# Minibinder design against an archaeal TrmB domain protein

The target is the transcription regulator TrmB C-terminal domain-containing protein from a Candidatus Bathyarchaeota archaeon.

Target sequence: MQIFSKFKEMIKGCRQEMLIAFPYISEELLMDFYQLVRLLAGKIRLCFMVCKGINENVYKTLSNIGEVKFRDKMFGGGAISDSREVLLLFSDEKGEVTAIWSDHPGLAGLAKDYFNYLWRESVA

Starting binder: MTKEEIEEQFLDLAEELVEKAEESGDEERIKKAKQLKKKVEKAIEEGVDPYPVLAEMAKFANN

Predicted starting complex, target first:
């Protein structure tokens, strides 16, 4: 799965922070991403923006390794590493999840600023 | 950062993609870049979340 391969590379390169938005995806897929992100626990700043209504055990798992905030509605997800790399997740009209990776500086900066804008309005 | 500042950043990125496409001289790529800019403008005008366009811009920039 190209999504996980690229995400693993982002994990290896992350040195300061990773900002993660988990959209309406299956809990199985979410936990697969978690298994990779947990490698950063205690080493860098982790921020998880998640949809309200997630399983309480998932919430507890994420809160053990980073800050968690909730939103009522999210149109997509992704991860931003050090304001340098971004992995964007989106669903097509059939509900299939696809991903796009980028290290374009303008795009990474915009993704981070957009994340922080939403984060400020999210509920802890 | 305000909503207006974020919207301006989306427009700035879209314009950068158009400028890069114009430098390439590839008419099909220029057309795609301009279509993305219009999508950003429309999302802002309608008050719709521009996140899906961010993903399209990333895909475009990778090509």
């Amino acid at each position: 799965m190209q999504i996980f391969s690229k995400f693993k590379e982002m994990i290896k390169g992350c040195r300061q922070e990773m900002l993660i938005a988990f959209p309406y995806i299956s809990e199985e897929l979410l936990m697969d991403f978690y298994q990779l992100v947990r490698l950063l626990a205690g080493k860098i700043r982790l921020c998880f923006m998640v949809c309200k209504g997630i399983n309480e055990n998932v919430y507890k798992t994420l809160s053990n390794i980073g800050e968690v905030k909730f939103r009522d509605k999210m149109f997509g997800g992704g991860a931003i590493s050090d304001s340098r790399e971004v992995l964007l997740l989106f669903s097509d009209e059939k509900g299939e999840v696809t991903a796009i990776w980028s290290d374009h500086p303008g795009l990474a900066g915009l993704a981070k600023d957009y994340f922080n804008y939403l984060w400020r309005e999210s509920v802890a | 950062m305000t909503k207006e500042e974020i919207e301006e950043q989306f427009l700035d990125l879209a314009e950068e993609l158009v400028e890069k496409a114009e430098e390439s001289g590839d008419e099909e790529r220029i057309k795609k870049a301009k279509q993305l800019k219009k999508k950003v403008e429309k999302a802002i005008e309608e008050g719709v979340d521009p996140y899906p366009v961010l993903a399209e811009m990333a895909k475009f920039a990778n090509n």

All complexes described here are computer models, and the binding outcomes drawn from them are predictions rather than measurements.

## The binder's first and third helices

Round 1 applies F10D/K59M to the starting binder. F10, in the first helix, packs against target L110 and Y114, while K59, in the third, rests on target I100. The variant is predicted to bind far worse, and the model cannot place it reliably. Putting a charge against a hydrophobic surface is a likely cause, though K59M may contribute.

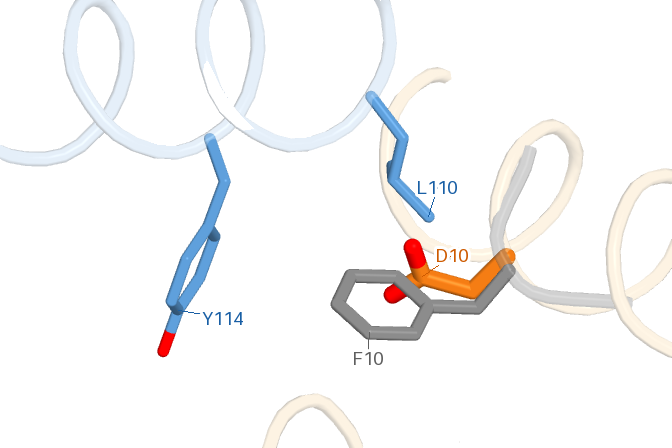
F10D overlaid on the earlier pose beside target L110 and Y114, with the old side chain gray, the new one orange and target residues blue. Dashes in these pictures mark polar contacts in a single prediction; the text follows the consensus of the predictions, so the two can differ.

Round 2 tries Q9L/Y51F/A58N. Q9 touches target L110 and hydrogen-bonds to D113, and A58 touches target L107. Y51 lies against target F75, G76, L88 and Y114, hydrogen-bonding to the backbone of G77 and L89. The combination is expected to hurt badly. No dependable pose emerges, so the damage cannot be traced to any one replacement.

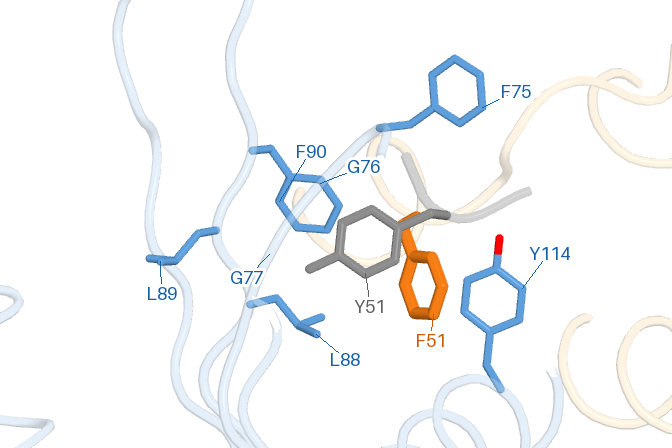
Y51F among target F75, G76, L88 and Y114.

In round 3, Y51F joins two other replacements in K20E/Y51F/A61D. K20 has no lasting target contact, and A61 only grazes target H104. This variant outperforms the start in silico and becomes the current lead. F51 keeps the ring's packing without the hydrogen bonds. E20 hydrogen-bonds to target H104 as binder E16 lets go, and D61 packs on H104 and bonds to target S102. These new polar contacts may explain the gain, and the hydroxyl at position 51 appears dispensable.

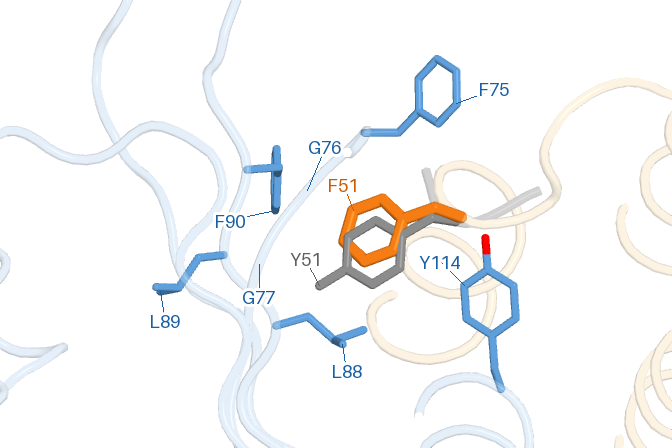
Y51F with target F75, G77, L88 and L89.

## Around target H104 and L107

Round 4 makes L17Y, at a first-helix leucine that now packs on target H104. By the model, binding is about as likely as before, and the current lead stands. Y17 also packs on H104, while binder A58 loses target L107. The larger ring seems to add nothing useful.

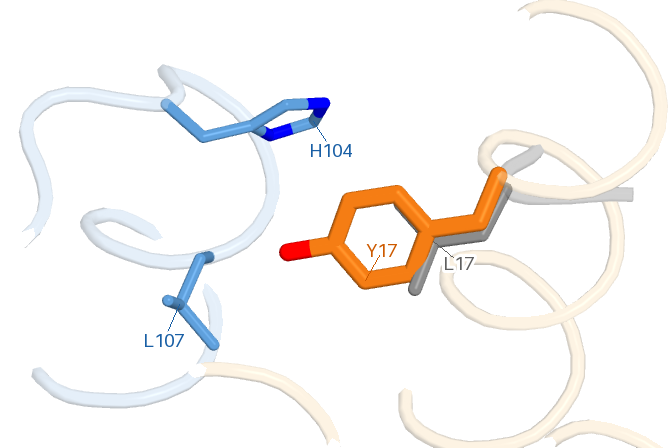
L17Y near target H104 and L107.

Round 5 combines K3L/D61F. K3 packs on target Y117, and D61 engages target S102 and H104. The pair is predicted to be harmless, but is not adopted. L3 keeps Y117, and F61 packs on H104 without the S102 bond. Binder E16 takes back the H104 hydrogen bond from E20. Position 61 apparently need not be polar.

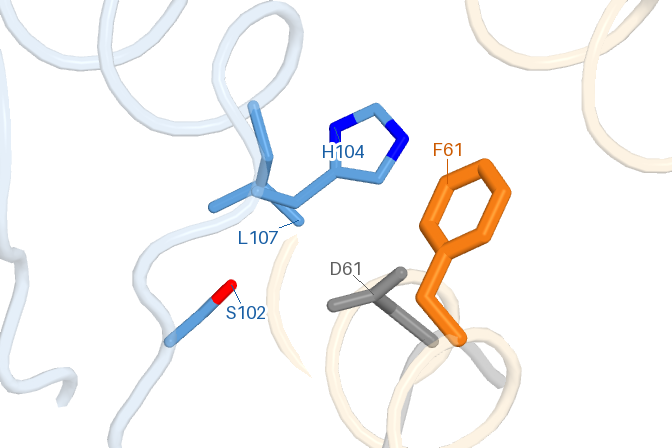
D61F beside target S102, H104 and L107.

Round 6 tests L54M in the third helix, where leucine nestles among target L88, L107, L110 and A111. Predicted binding is essentially unchanged, so L54 stays. Methionine keeps L88 and A111 but trades the other two for target Y114, suggesting that this hydrophobic site accepts more than one shape.

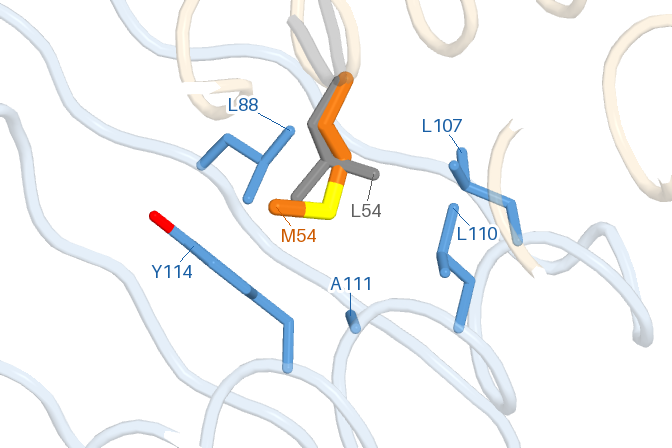
L54M among target L88, L107, L110, A111 and Y114.

## Along the target helix from L110 to R120

Round 7 brings F10P/E16V/F51Y. F10 packs on target L110 and Y114, E16 just brushes target H104, and F51 occupies the site by target F75 and L88. The variant is much less likely to bind, by the model, and has no trustworthy pose. Proline is the chief suspect, since it interrupts a helix's backbone hydrogen bonding, whereas Y51 was accommodated in the starting design.

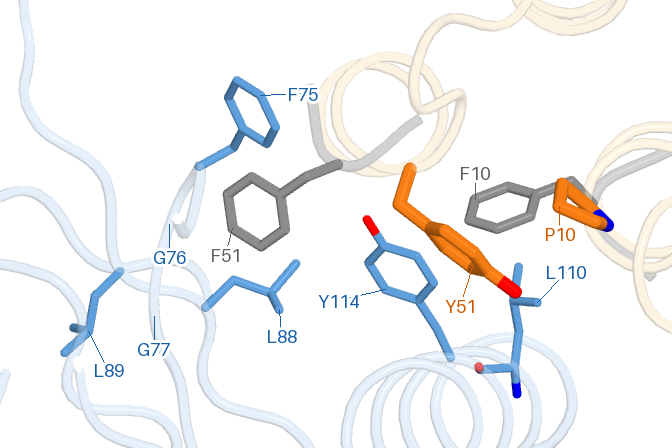
F51Y and F10P overlaid on the earlier pose near target F75, L88, L110 and Y114.

Round 8 alters two loop residues with M1Y/D49M. M1 touches target D113, while D49 packs on target F75 and hydrogen-bonds to Y114. The result underperforms the current lead in silico. Y1 gains hydrogen bonds to target D113 and, through its backbone, R120. M49 keeps F75 but loses the Y114 bond. These contacts do not clearly explain the decline.

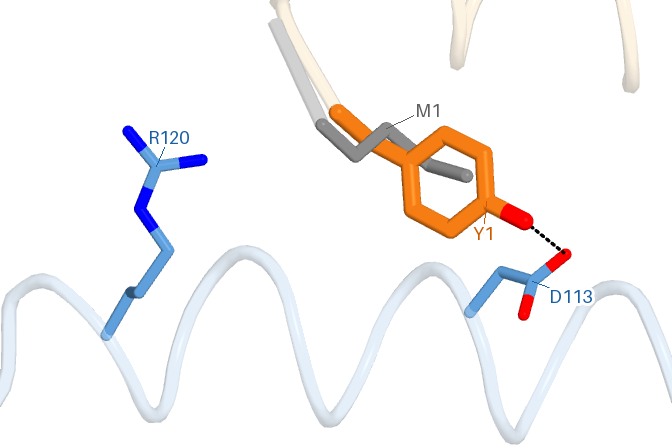
M1Y near target D113 and R120.

Round 9 pairs F10D/L13F, one helical turn apart. F10 covers target L110 and Y114, and L13 covers target G106, L107 and L110. Together they are predicted to be very harmful, and the binder finds no convincing position. As in round 1, aspartate may disrupt hydrophobic packing, and the bulkier F13 could add crowding.

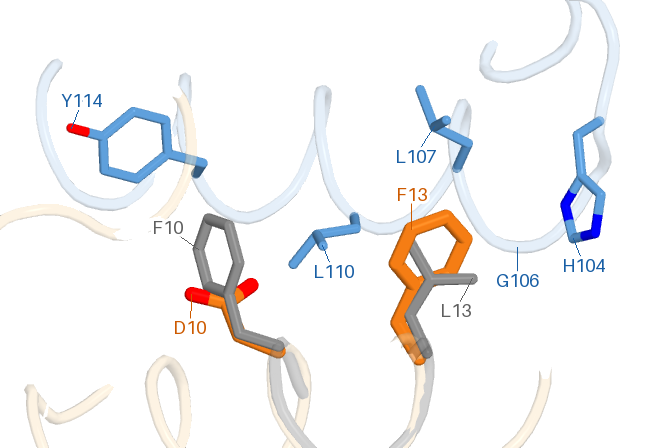
L13F and F10D overlaid on the earlier pose along target G106, L107, L110 and Y114.

Round 10 makes the single replacement Q9K, where glutamine packs on and hydrogen-bonds to target D113. The variant is predicted to bind better and takes over as the current lead. Lysine keeps the packing and forms a salt bridge with D113. The gain belongs to this replacement alone, and probably comes from pairing opposite charges.

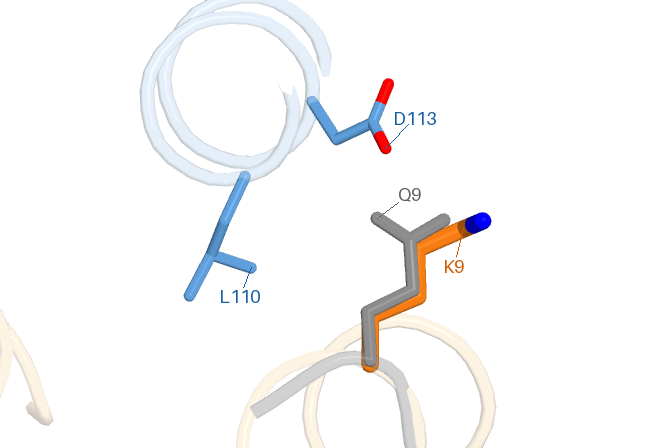
Q9K beside target L110 and D113.

Round 11 tries M1W/K9R. M1 touches target D113 and bonds through its backbone to R120, while K9 holds the new salt bridge. This pair is expected to hurt and is set aside. R9 keeps the bridge and packs on target L110; W1 packs on D113 and Y117 but loses the R120 bond. Both aromatic replacements at position 1 accompany a decline, though neither is tested alone.

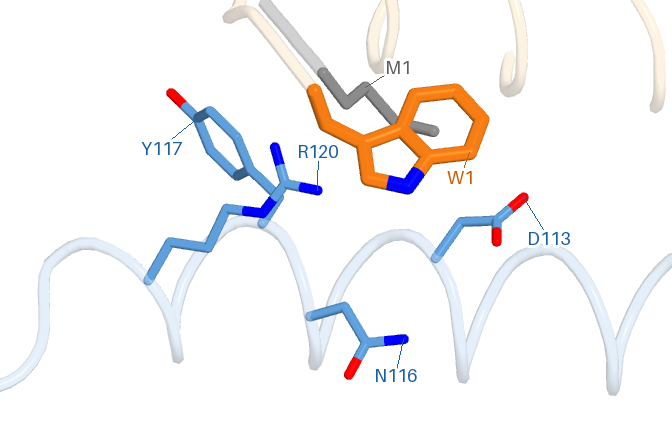
M1W near target D113, Y117 and R120.

## The hydrophobic surface around target L107 and L110

Round 12 introduces L13D/E20V/D61E. L13 packs on target G106, L107 and L110, E20 bonds to target H104, and D61 contacts S102 and H104. The variant falls far short, badly underperforming the current lead in silico. D13 retains only L110, V20 has no steady partner, and E61 packs on H104 and L107 without the S102 bond. A charge in place of L13 plausibly costs much, but the loss at position 20 may also matter.

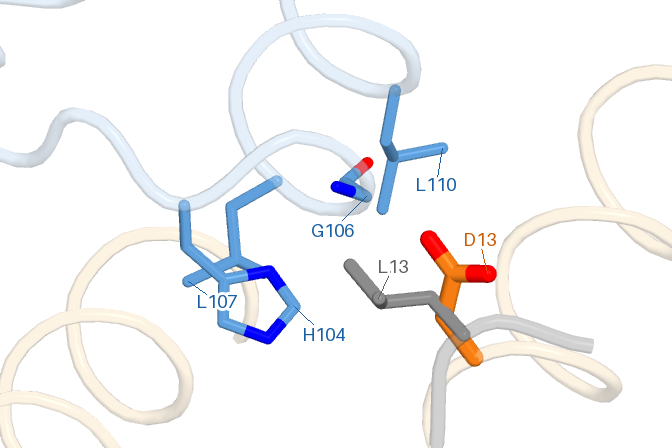
L13D facing target G106, L107 and L110.

Round 13 tests F10M/A58G. F10 lies on target L110 and Y114, and A58 on target I100 and L107. The replacements are predicted to be harmless without helping, and neither is kept. M10 holds only L110, G58 scarcely reaches its neighbours, and some first-helix packing lapses. Position 10 thus seems to need hydrophobic character more than an aromatic ring.

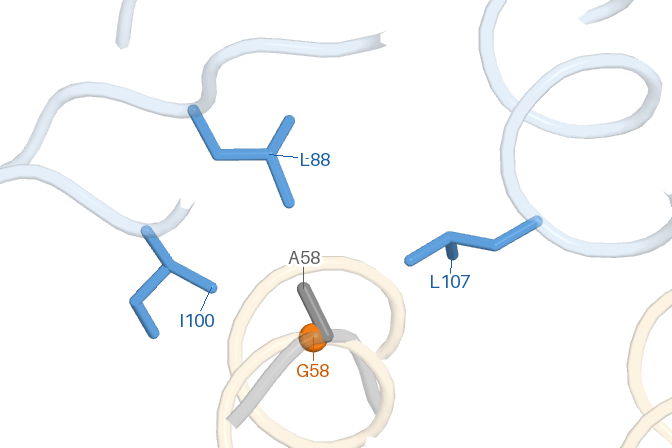
A58G near target L88, I100 and L107.

Round 14 applies L13F/D49I/A55P. L13 sits on target G106, L107 and L110, D49 contacts target F75 and Y114, and A55 is close to target F90. Much worse binding is predicted, with no reliable placement of the binder. Proline within the third helix could distort it, and F13 may again be too bulky; the effects cannot be separated.

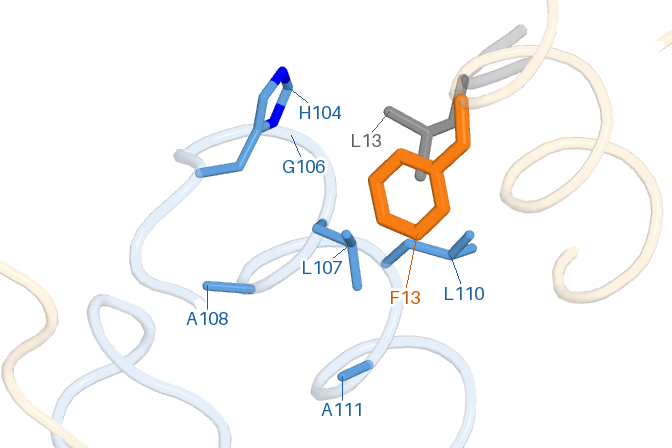
L13F overlaid on the earlier pose beside target G106, L107 and L110.

## Target F75, F90 and the H104 loop

Round 15 makes D49P/P52F where the third helix begins. D49 packs on target F75 and bonds to Y114, while P52 has no steady target contact. The pair is predicted to be helpful and is carried into the current lead. P49 and F52 both pack on F75, and binder F51 gains target F90. This enlarged hydrophobic cluster seems to outweigh the lost hydrogen bond and some lost first-helix contacts with target Y114 and Y117. Proline may fit here because it precedes the helix.

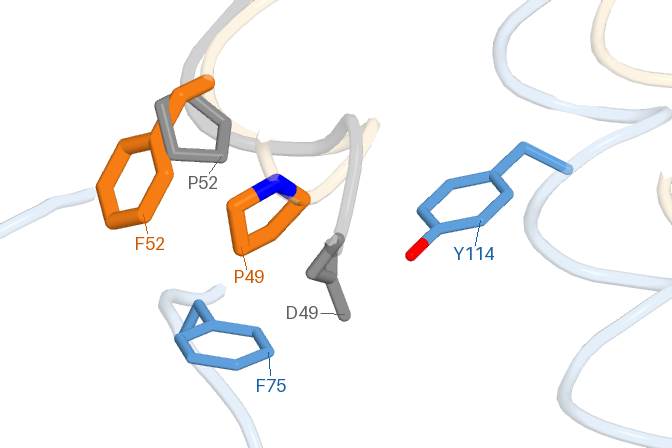
D49P and P52F near target F75 and Y114.

Round 16 combines A55V/D61L. A55 only skims target L88, F90 and I100. D61 bonds to target S102 and packs on H104, but lies near the like charge of target D103. By the model, the variant is more likely to bind, making it the current lead. V55 packs on F90, and L61 on H104 and L107. Fuller packing and relief of charge repulsion may both contribute, although F61 also removed the charge in round 5 without a net gain.

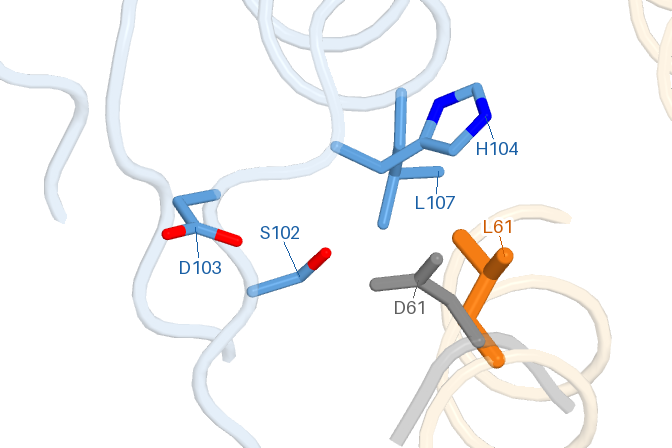
D61L beside target S102, D103, H104 and L107.

Round 17 tries E16S, at a glutamate in marginal contact with target H104 and G106. It is expected neither to help nor to hurt, and E16 remains. Serine makes no lasting contact, which suggests that this position contributes little.

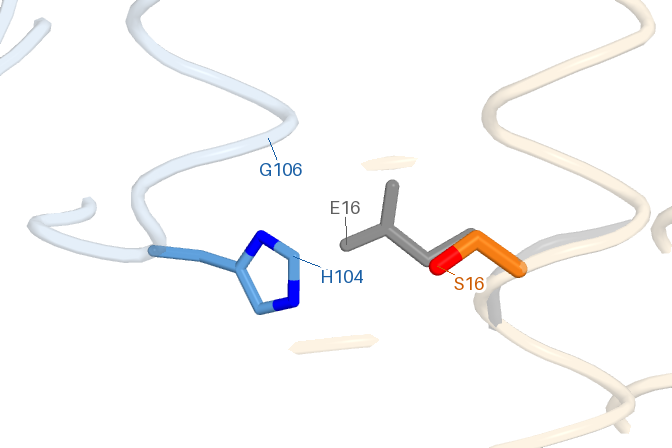
E16S near target H104 and G106.

## What this target wants from a binder

The best design is that of round 16, carrying Q9K/K20E/D49P/Y51F/P52F/A55V/A61L relative to the start. It is predicted to bind far better than the starting binder, with a confidently modelled interface.

Final binder: MTKEEIEEKFLDLAEELVEEAEESGDEERIKKAKQLKKKVEKAIEEGVPPFFVLVEMAKFLNN

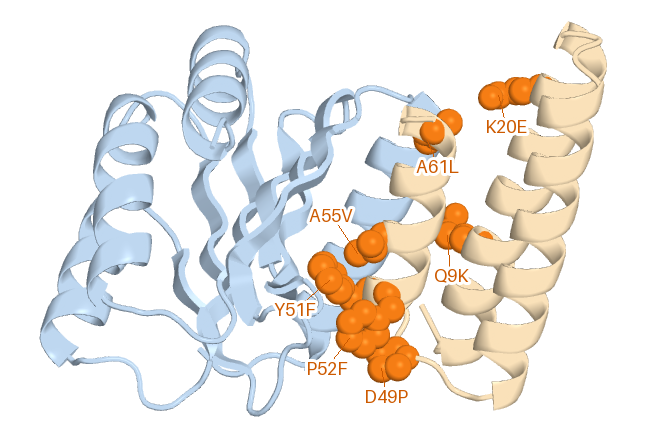
The final complex, with the target pale blue, the binder pale orange and side chains that differ from the start as orange spheres.

The predictions favor a largely hydrophobic face on the binder's first and third helices. Binder I6, F10, L13 and L54 cover the target helix from G106 to Y117, with methionine tolerated at 10 and 54. Binder P49, F51 and F52 gather around target F75, while F51 and V55 cover target F90. Binder A58 and K59 rest on target I100, and L17 and L61 pack on target H104.

Around this packing, the models favor a few matched polar contacts. Lysine at binder position 9, opposite target D113, is the only gain isolated to one replacement. Binder E20 hydrogen-bonds to target H104, and N62 to the backbone of target W101. The starting hydrogen bonds from binder positions 49 and 51 appear expendable.

The predictions disfavor aspartate at binder positions 10 and 13, phenylalanine at 13, proline at the helical positions 10 and 55, and, less strongly, aromatic residues at position 1. Each of these appears only alongside other replacements, so the warnings remain inferences.